A minibinder against Regulator of RpoS

The target is Regulator of RpoS from Candidatus Brocadiales, and the sequence used here may be one domain of the protein. The site is a mostly helical surface where hydrophobic side chains lie among polar and charged ones.

Target sequence: MKLKAIVLEDNDSLRTLIYGILKDRGYEVHAFSEPFLSPLCHDREFPCPEGHTCPNIIITDIDMPNMTGFEFIEYQKSKGCKIQNIGIMSGRWTSENIKHAKRLACHMFNKPFKIGEVKKWLDECEKELDRNSKLIDMQTSC

Starting binder, 67 residues: PPVFPEAIRRRLAAVVRRRAGDDDDDDDDLYYYFLFAMVEEGIAPETLTDDERRRSAKQVLAILRAR

Predicted complex (target, then binder):
């Protein structure tokens, strides 16, 4: 089963870079320039044939037209989304935004960031996702 | 055969160098910086096939690594 990733970034070049990294790791990637282009901002569930309502990874900018990255994440959580692997990107981390990211348990990327930083974080996310799968297998296999 | 004229390949290489720096460039990472560079230069990656993008990336990497 493919892991699902949402990318929200209004900069076309950076969005393309992140899309490429995730795509090559085998993710089903949905990349948008703003939150309202995402199906997750409508009254219906994320379109998934298998009934998944929540992506496994979100990477979003803070400052986007019409809705901040924090508002997008809070909206998803208010709808029952239990996503754990959220990356937030900013070129300027204020004290307020740092506190907000920590409250939401988001990983913070400081722009401009190197590809190695993204890959390292994805490695950690994938270990967590794999560990949860193995825990479920142990419960069912025994 | 080159996908882009030499002048375009040199501009793409310059963008890749500025964004990636000197220190941590394996070929996989340079490919993602190459995609970044295409968009910075107004070239949509989807106008090329995957093979053309990979070939173009190799040609640009050769510029970065040649004298």
């Amino acid at each position: 089963m493919k892991l699902k990733a949402i990318v929200l970034e209004d900069n076309d070049s950076l969005r393309t870079l992140i899309y490429g990294i995730l795509k090559d790791r085998g993710y089903e990637v949905h990349a948008f320039s703003e939150p309202f282009l995402s199906p997750l901002c409508h009254d219906r569930e994320f379109p998934c044939p298998e009934g998944h309502t929540c992506p496994n990874i979100i990477i979003t900018d803070i400052d986007m037209p019409n809705m901040t990255g924090f508002e997008f994440i809070e909206y998803q959580k208010s709808k029952g989304c239990k996503i754990q692997n959220i990356g937030i990107m900013s070129g300027r981390w204020t004290s307020e935004n740092i506190k907000h990211a920590k409250r939401l348990a988001c990983h913070m990327f400081n722009k401009p960031f190197k590809i190695g930083e993204v890959k390292k974080w994805l490695d950690e996310c994938e270990k967590e996702l794999d560990r949860n799968s193995k825990l479920i297998d142990m419960q069912t296999s025994c | 055969p080159p996908v882009f004229p030499e002048a375009i390949r040199r501009r793409l290489a310059a963008v890749v160098r500025r964004r990636a720096g000197d220190d941590d460039d394996d070929d996989d990472d340079l490919y993602y910086y190459f995609l970044f560079a295409m968009v910075e230069e107004g070239i949509a990656p989807e106008t090329l096939t995957d093979d053309e993008r990979r070939r173009s990336a190799k040609q640009v990497l050769a510029i970065l690594r040649a004298r």

All structures and outcomes described here are computed predictions, and none has been measured.

The starting binder meets the site mainly through its second helix. Binder Tyr32 lies against target Gly20, Ile21, Asp24 and Ile115 and hydrogen-bonds to that aspartate. Binder Tyr33 rests on target Leu17 and Ile115, Phe36 covers target Ser13, Leu14 and Leu17, and Val39 meets target Asp12, Ser13 and Thr16. Around them, binder Glu40 hydrogen-bonds to target Ser13, while binder Asp29 and Arg54 form salt bridges with target Lys119 and Asp24, respectively. From the first helix, binder Arg19 and Ala20 reach the target stretch from Pro112 to Lys114. Each round makes one or more swaps in the best design so far, and swaps always refer to binder positions.

Round 1 combines D24S, Y32F and L35F, and the variant scores far below the start. Binder Asp24 is a loop residue with no lasting target contact, and Leu35, in the second helix, only grazes target Thr16. Phenylalanine at 32 lacks the hydroxyl that bonded to target Asp24. That loss may matter, but the variant has no reliable placement on the target, and the swaps cannot be judged separately.

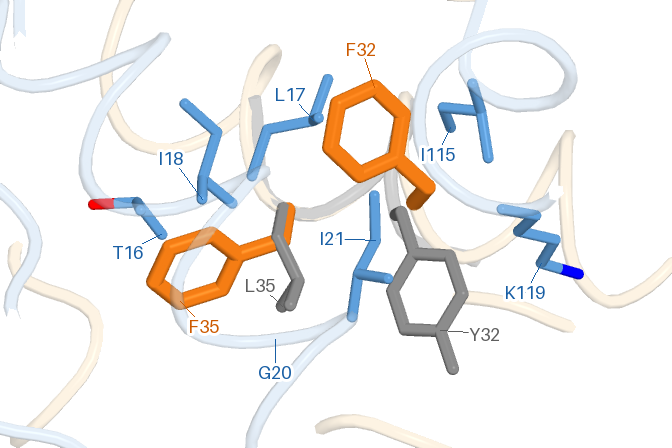
Y32F and L35F overlaid on the earlier pose near target Thr16, Gly20, Ile21 and Ile115, with old side chains gray, new ones orange and target residues blue. Throughout, dashed lines are the polar contacts of just the one model drawn; the discussion ignores those that don't recur across predictions.

Round 2 pairs D24N with E40Y, and computed binding goes down sharply. Binder Glu40 had engaged target Ser13 through both backbone and side chain. A bulky ring is plausibly a poor substitute for a carboxylate beside this small polar residue, although the new contacts are uncertain and the loop swap may contribute.

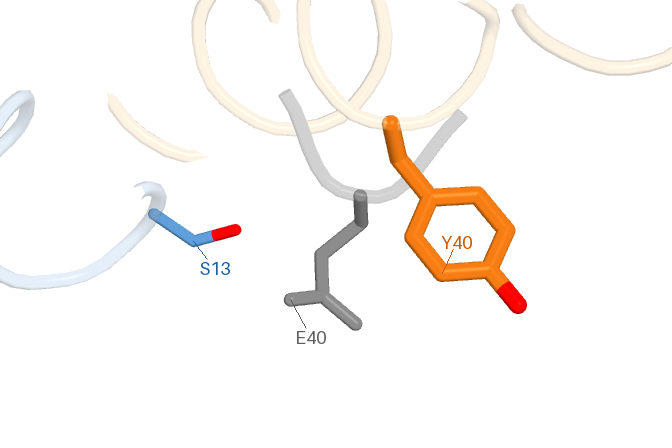
E40Y overlaid on the earlier pose, beside target Ser13.

With Y32S and R54Y, round 3 gives what is expected to be a much weaker binder. Both original residues held target Asp24, one by a hydrogen bond and the other by a salt bridge from the third helix. Serine is too short to fill the ring's space, and tyrosine has no positive charge. Either loss could explain why no dependable complex emerges.

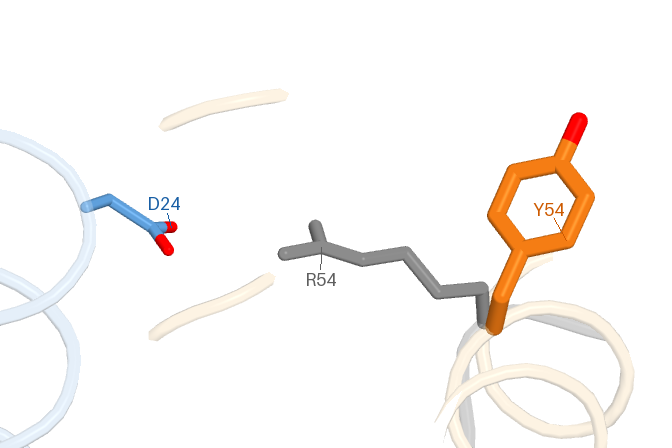
R54Y superimposed on the earlier pose, with target Asp24.

Round 4 makes the single swap L35F, which is far inferior by the score. The leucine's light touch on target Thr16 hardly accounts for so large an effect, and the phenylalanine variant cannot be placed with confidence. Position 35 may help the binder's own helices fit together. This swap alone could have been enough to cause the drop in round 1.

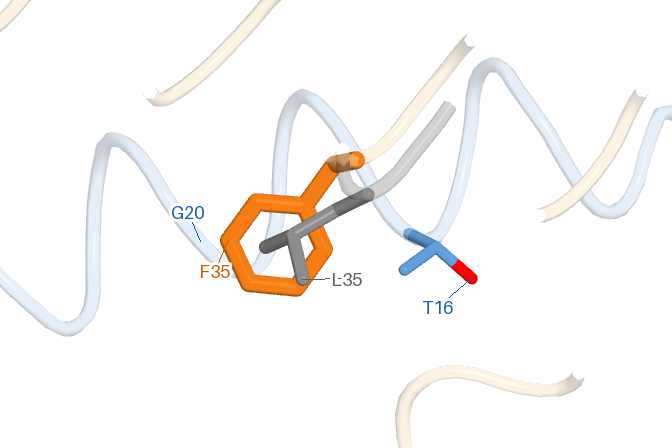
L35F with target Thr16 and Gly20.

In round 5, R19Q, L35Q and F36L together score far below the start. The swaps replace the arginine that met target Pro112 and Phe113, make position 35 polar, and remove the ring over target Leu14 and Leu17. The resulting arrangement is uncertain, but poorer hydrophobic packing along the second helix is a reasonable guess.

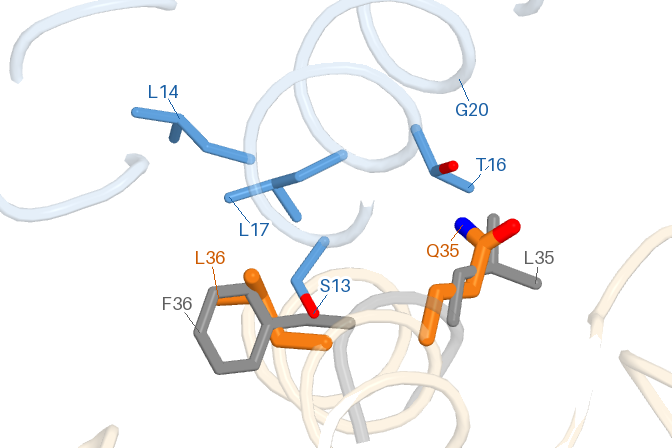
F36L and L35Q with target Ser13, Leu14, Thr16, Leu17 and Gly20.

Round 6 introduces D28L and L35S, and computed binding falls steeply. Both sites are in the second helix, where Asp28 only brushed target Lys119 and Leu35 target Thr16. With no trustworthy new complex, the contacts explain little. Serine favors a helix less than leucine does, so the cause may lie within the binder.

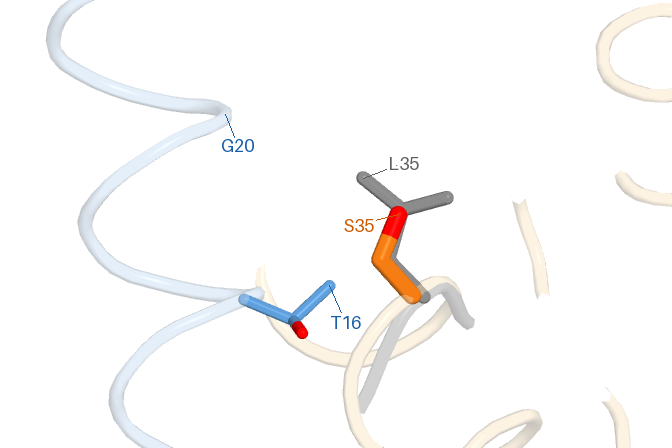
L35S overlaid on the earlier pose, near target Thr16 and Gly20.

The swaps in round 7 are D24H, L35F and E40N, and the result is much inferior by the score. Asparagine is shorter than glutamate and may not reach target Ser13, though the variant's contacts cannot be read reliably. Because L35F is damaging alone, the round says little about the other swaps. The start remains the best design so far.

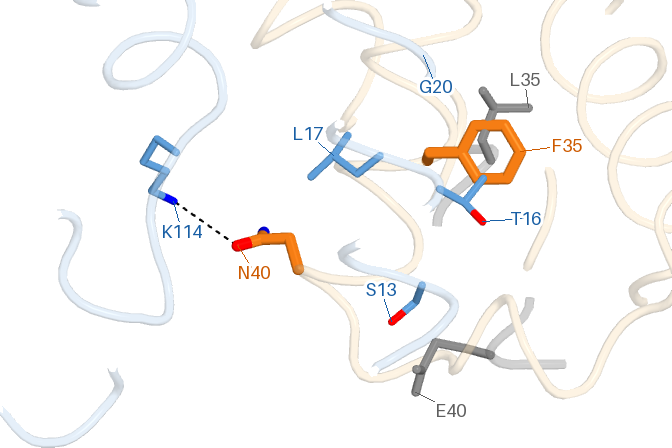
L35F and E40N with target Ser13, Thr16, Leu17 and Gly20.

Round 8 tries R19A, which scores above the start. In the first helix, the arginine had leaned on target Pro112 and hydrogen-bonded to the backbone of target Phe113. Alanine keeps no steady contact, and binder Tyr33 also loses a hydrogen bond to the backbone of target Ile115. The contacts therefore do not explain the gain, which may reflect alanine's preference for helices or the cost of holding a flexible arginine in place. R19A is carried forward.

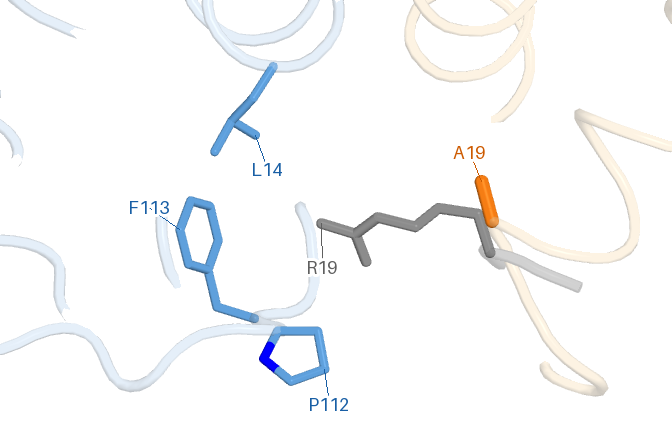
R19A with target Leu14, Pro112 and Phe113.

Round 9 adds L61I and R67Q, and computed binding goes up. Neither position 61, in the third helix, nor position 67, at the chain's end, engages the target before or after. Elsewhere, binder Asp23 comes to rest against target Lys114, which suggests an indirect adjustment of the loop. Both swaps are kept, and neither can be credited alone.

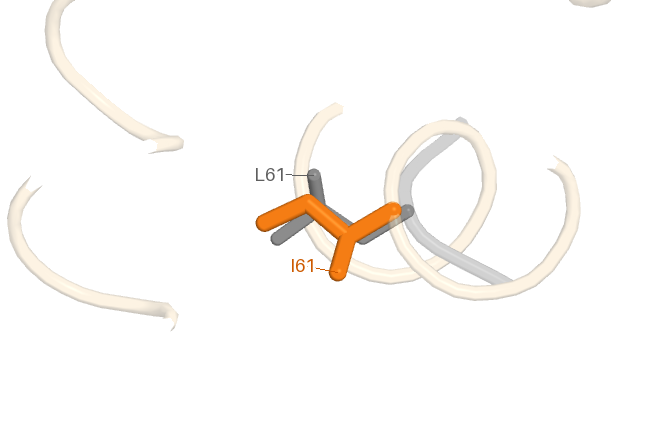
L61I, with no target residue near enough to be drawn.

F36S, the only swap in round 10, is expected to make a far weaker binder than the best design so far. The phenylalanine spread across target Ser13, Leu14 and Leu17, whereas the serine variant finds no convincing position. A small hydroxyl side chain cannot cover those leucines, so the ring appears to be a main hydrophobic anchor.

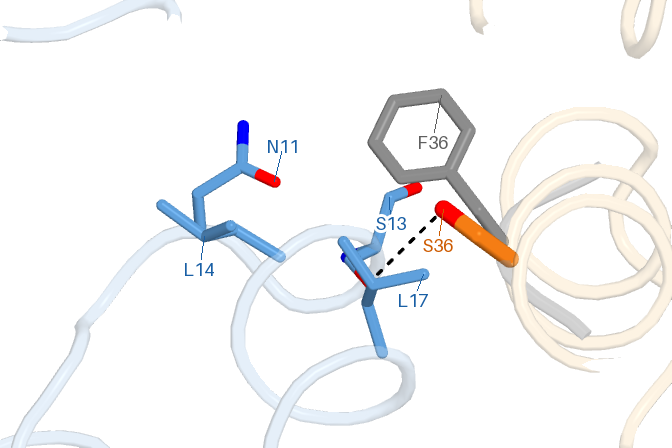
F36S with target Asn11, Ser13, Leu14 and Leu17.

Round 11 brings D24P, D25A and K58R, and the variant is superior by the score. None of the old residues had a stable target contact. Now binder Pro24 grazes target Lys114, while Ala25 in the loop and Arg58 in the third helix remain unengaged. Neighboring binder Asp23 trades a salt bridge with target Lys114 for a hydrogen bond to the backbone of target Ile115. Proline's stiffness and reduced repulsion within the aspartate-rich loop may help position it. All three swaps join the best design so far.

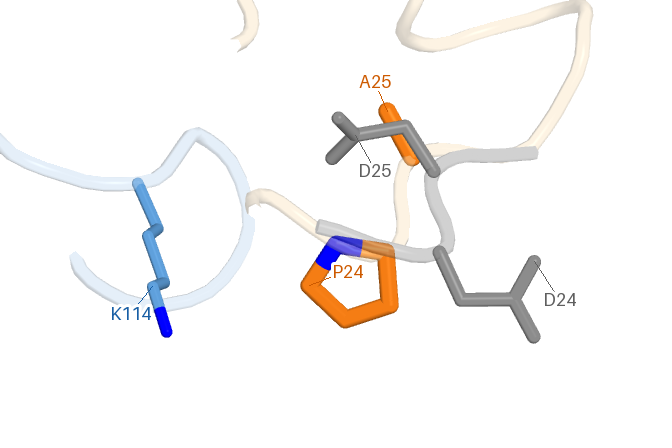
D24P and D25A with target Lys114.

In round 12, Y33I and F36T send computed binding far down. The two rings had covered a patch formed by target Leu14, Leu17 and Ile115. Their replacements are smaller and branch close to the backbone, so they probably cannot span it, and the variant has no well-defined place on the target.

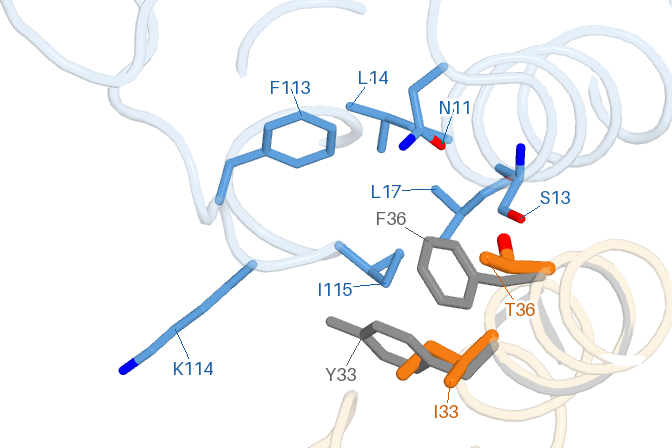
F36T and Y33I overlaid on the earlier pose, with target Ser13, Leu14, Leu17 and Ile115.

Round 13 tests D22A with E40Q and scores about level with the best design so far. Loop position 22 skims target Lys114 with either side chain. Binder Gln40 packs less against target Ser13 but retains the backbone and side-chain hydrogen bonds, which suggests that hydrogen bonding matters more here than charge. The swaps are not kept.

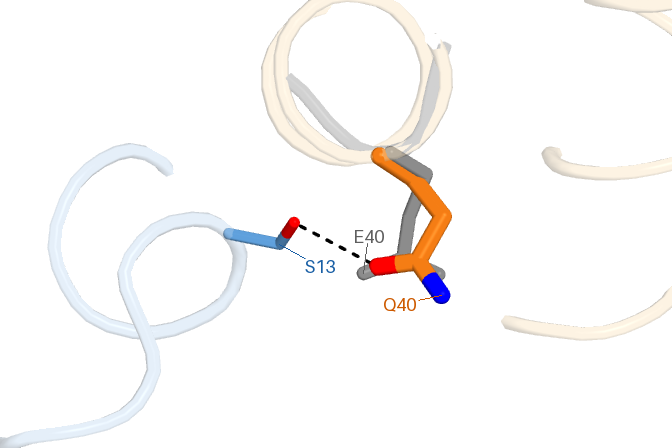
E40Q beside target Ser13.

Round 14 makes the swap D23L, which scores below the best design so far. The loop aspartate lay against target Lys114 and bonded to the backbone of target Ile115. Leucine's side chain cannot accept a hydrogen bond and makes no lasting contact. A new salt bridge from binder Asp26 to target Lys119 apparently fails to compensate, and binder Asp23 stays.

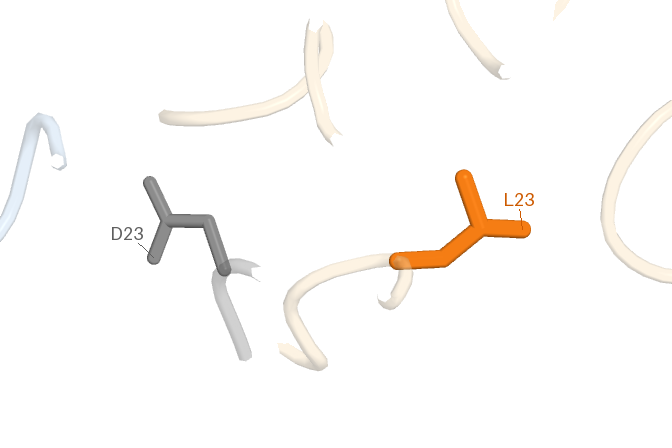
D23L, with the old binder laid onto the new pose and no target residue close enough to show.

With Y33W in round 15, computed binding is essentially unchanged. Tryptophan sits on target Leu17 and Ile115 just as tyrosine does. The site seems to have room for a larger aromatic ring without rewarding it, and the tyrosine is retained.

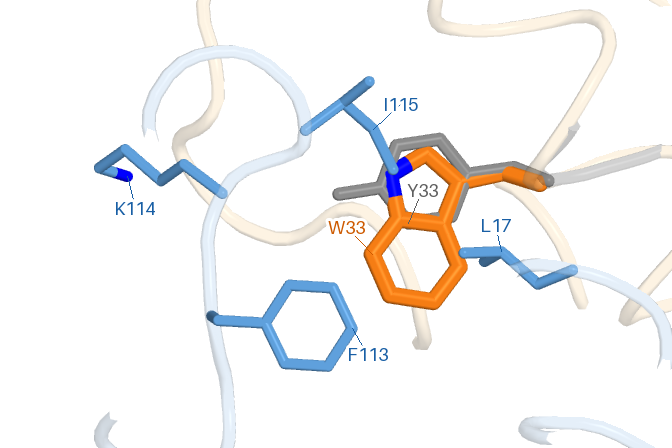
Y33W with target Leu17, Phe113, Lys114 and Ile115.

Round 16 tries F36Y, which is neither superior nor inferior by the score. The new ring covers the same target residues, Ser13, Leu14 and Leu17. Set beside F36S, this suggests that the ring supplies the useful packing and that an added hydroxyl is merely tolerated. Binder Phe36 stays.

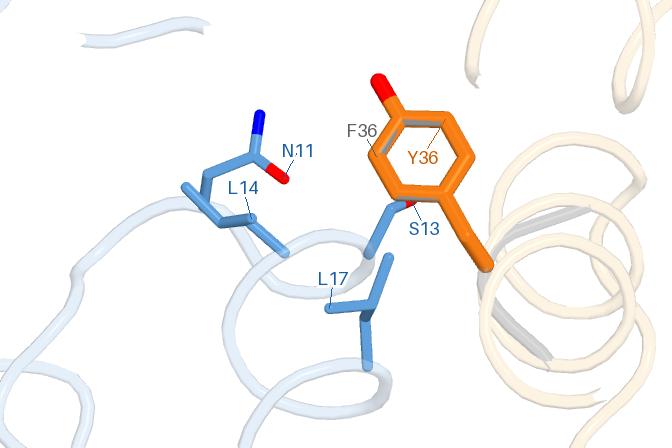
F36Y with target Asn11, Ser13, Leu14 and Leu17.

E46S, in round 17, is expected to bind about as well as the best design so far. This loop position has no steady contact with the target as either glutamate or serine, so its charge probably matters little. The swap is not carried forward.

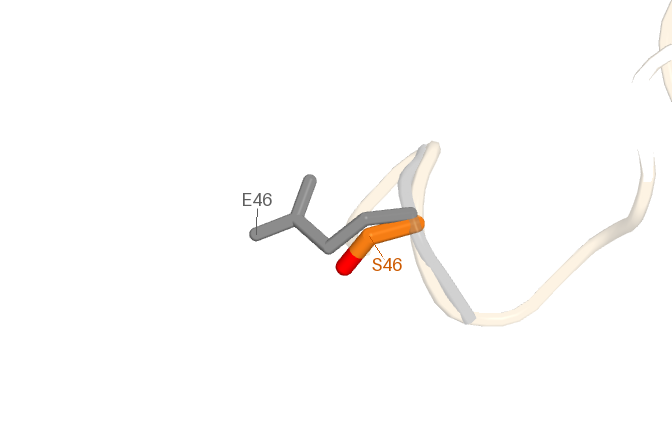
E46S, with no target residue within drawing range.

Round 18 combines E40Q, S56V and R58L and scores far below the best design so far. Binder Glu40 bonded to target Ser13, while Ser56 and Arg58, in the third helix, had no regular target partner. The new complex is too uncertain to explain the drop. Since E40Q was tolerated in round 13, suspicion falls on the hydrophobic swaps, which may disturb the binder's fold.

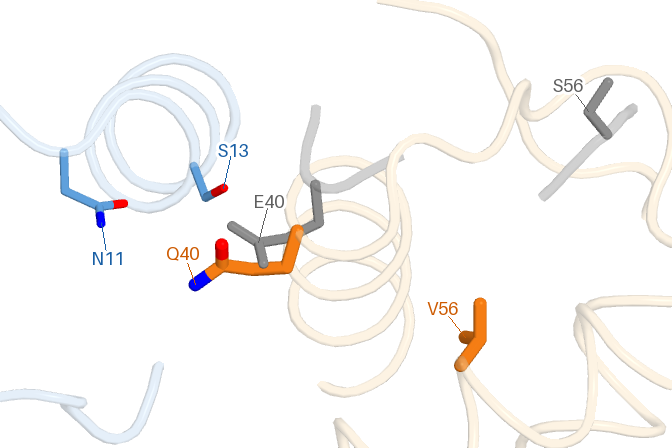
E40Q and S56V with target Asn11 and Ser13.

Round 19 pairs Y33V with F36S, and computed binding goes down by a wide margin. The rings that covered target Leu14, Leu17 and Ile115 are gone, and no credible arrangement replaces them. F36S caused a large loss alone, so the valine's own effect is unknown.

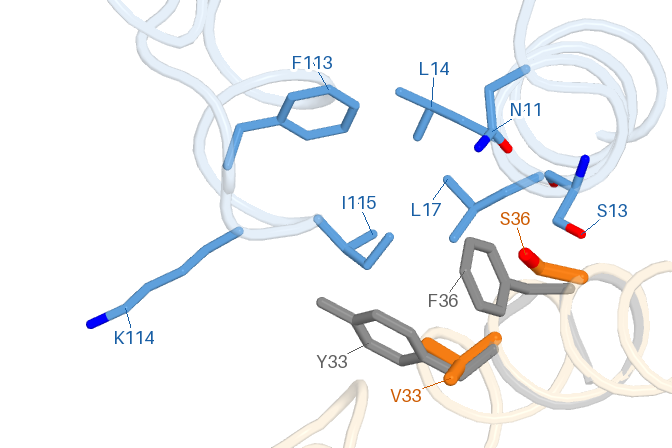
F36S and Y33V superimposed on the earlier pose, with target Ser13, Leu14, Leu17 and Ile115.

The best design overall comes from round 11 and carries R19A, D24P, D25A, K58R, L61I and R67Q. It scores far above the start, and its interface is predicted with confidence.

Final binder: PPVFPEAIRRRLAAVVRRAAGDDPADDDDLYYYFLFAMVEEGIAPETLTDDERRRSARQVIAILRAQ

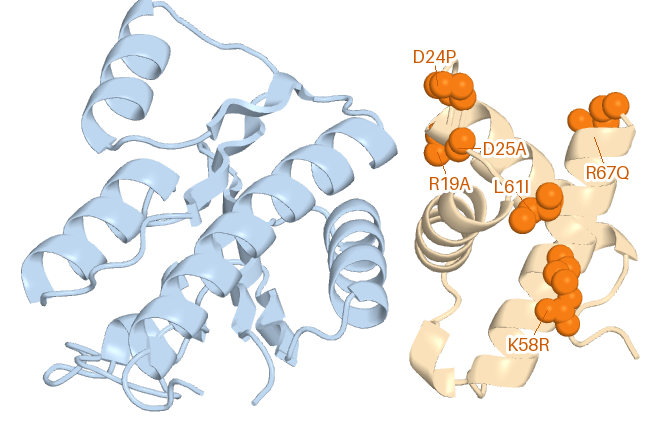
The whole final complex, with the target pale blue, the binder pale orange and the side chains that differ from the start as orange spheres.

For this target, the predictions favor a helix that lays aromatic rings over target Leu14, Leu17, Ile21 and Ile115. Binder position 36 accepts phenylalanine or tyrosine, and position 33 tyrosine or tryptophan. Tyrosine at 32 combines packing with a hydrogen bond to target Asp24, though it is never changed alone. Binder Val39, also untested alone, extends the packing toward target Thr16.

Around this core, the predictions favor matched polar groups: aspartate at binder position 23 for the backbone of target Ile115, and glutamate or glutamine at 40 for target Ser13. The salt bridges from binder Asp29 to target Lys119 and from binder Arg54 to target Asp24 persist in the final design. The gains come from swaps that end up with little or no target contact, so the residues that support the interface also deserve attention. What the predictions disfavor is a small side chain in place of the ring at 36, leucine at 23, and the replacement of binder Leu35, most clearly by phenylalanine. On less direct evidence, it is also best to avoid tyrosine at 40 and paired hydrophobic swaps at 56 and 58.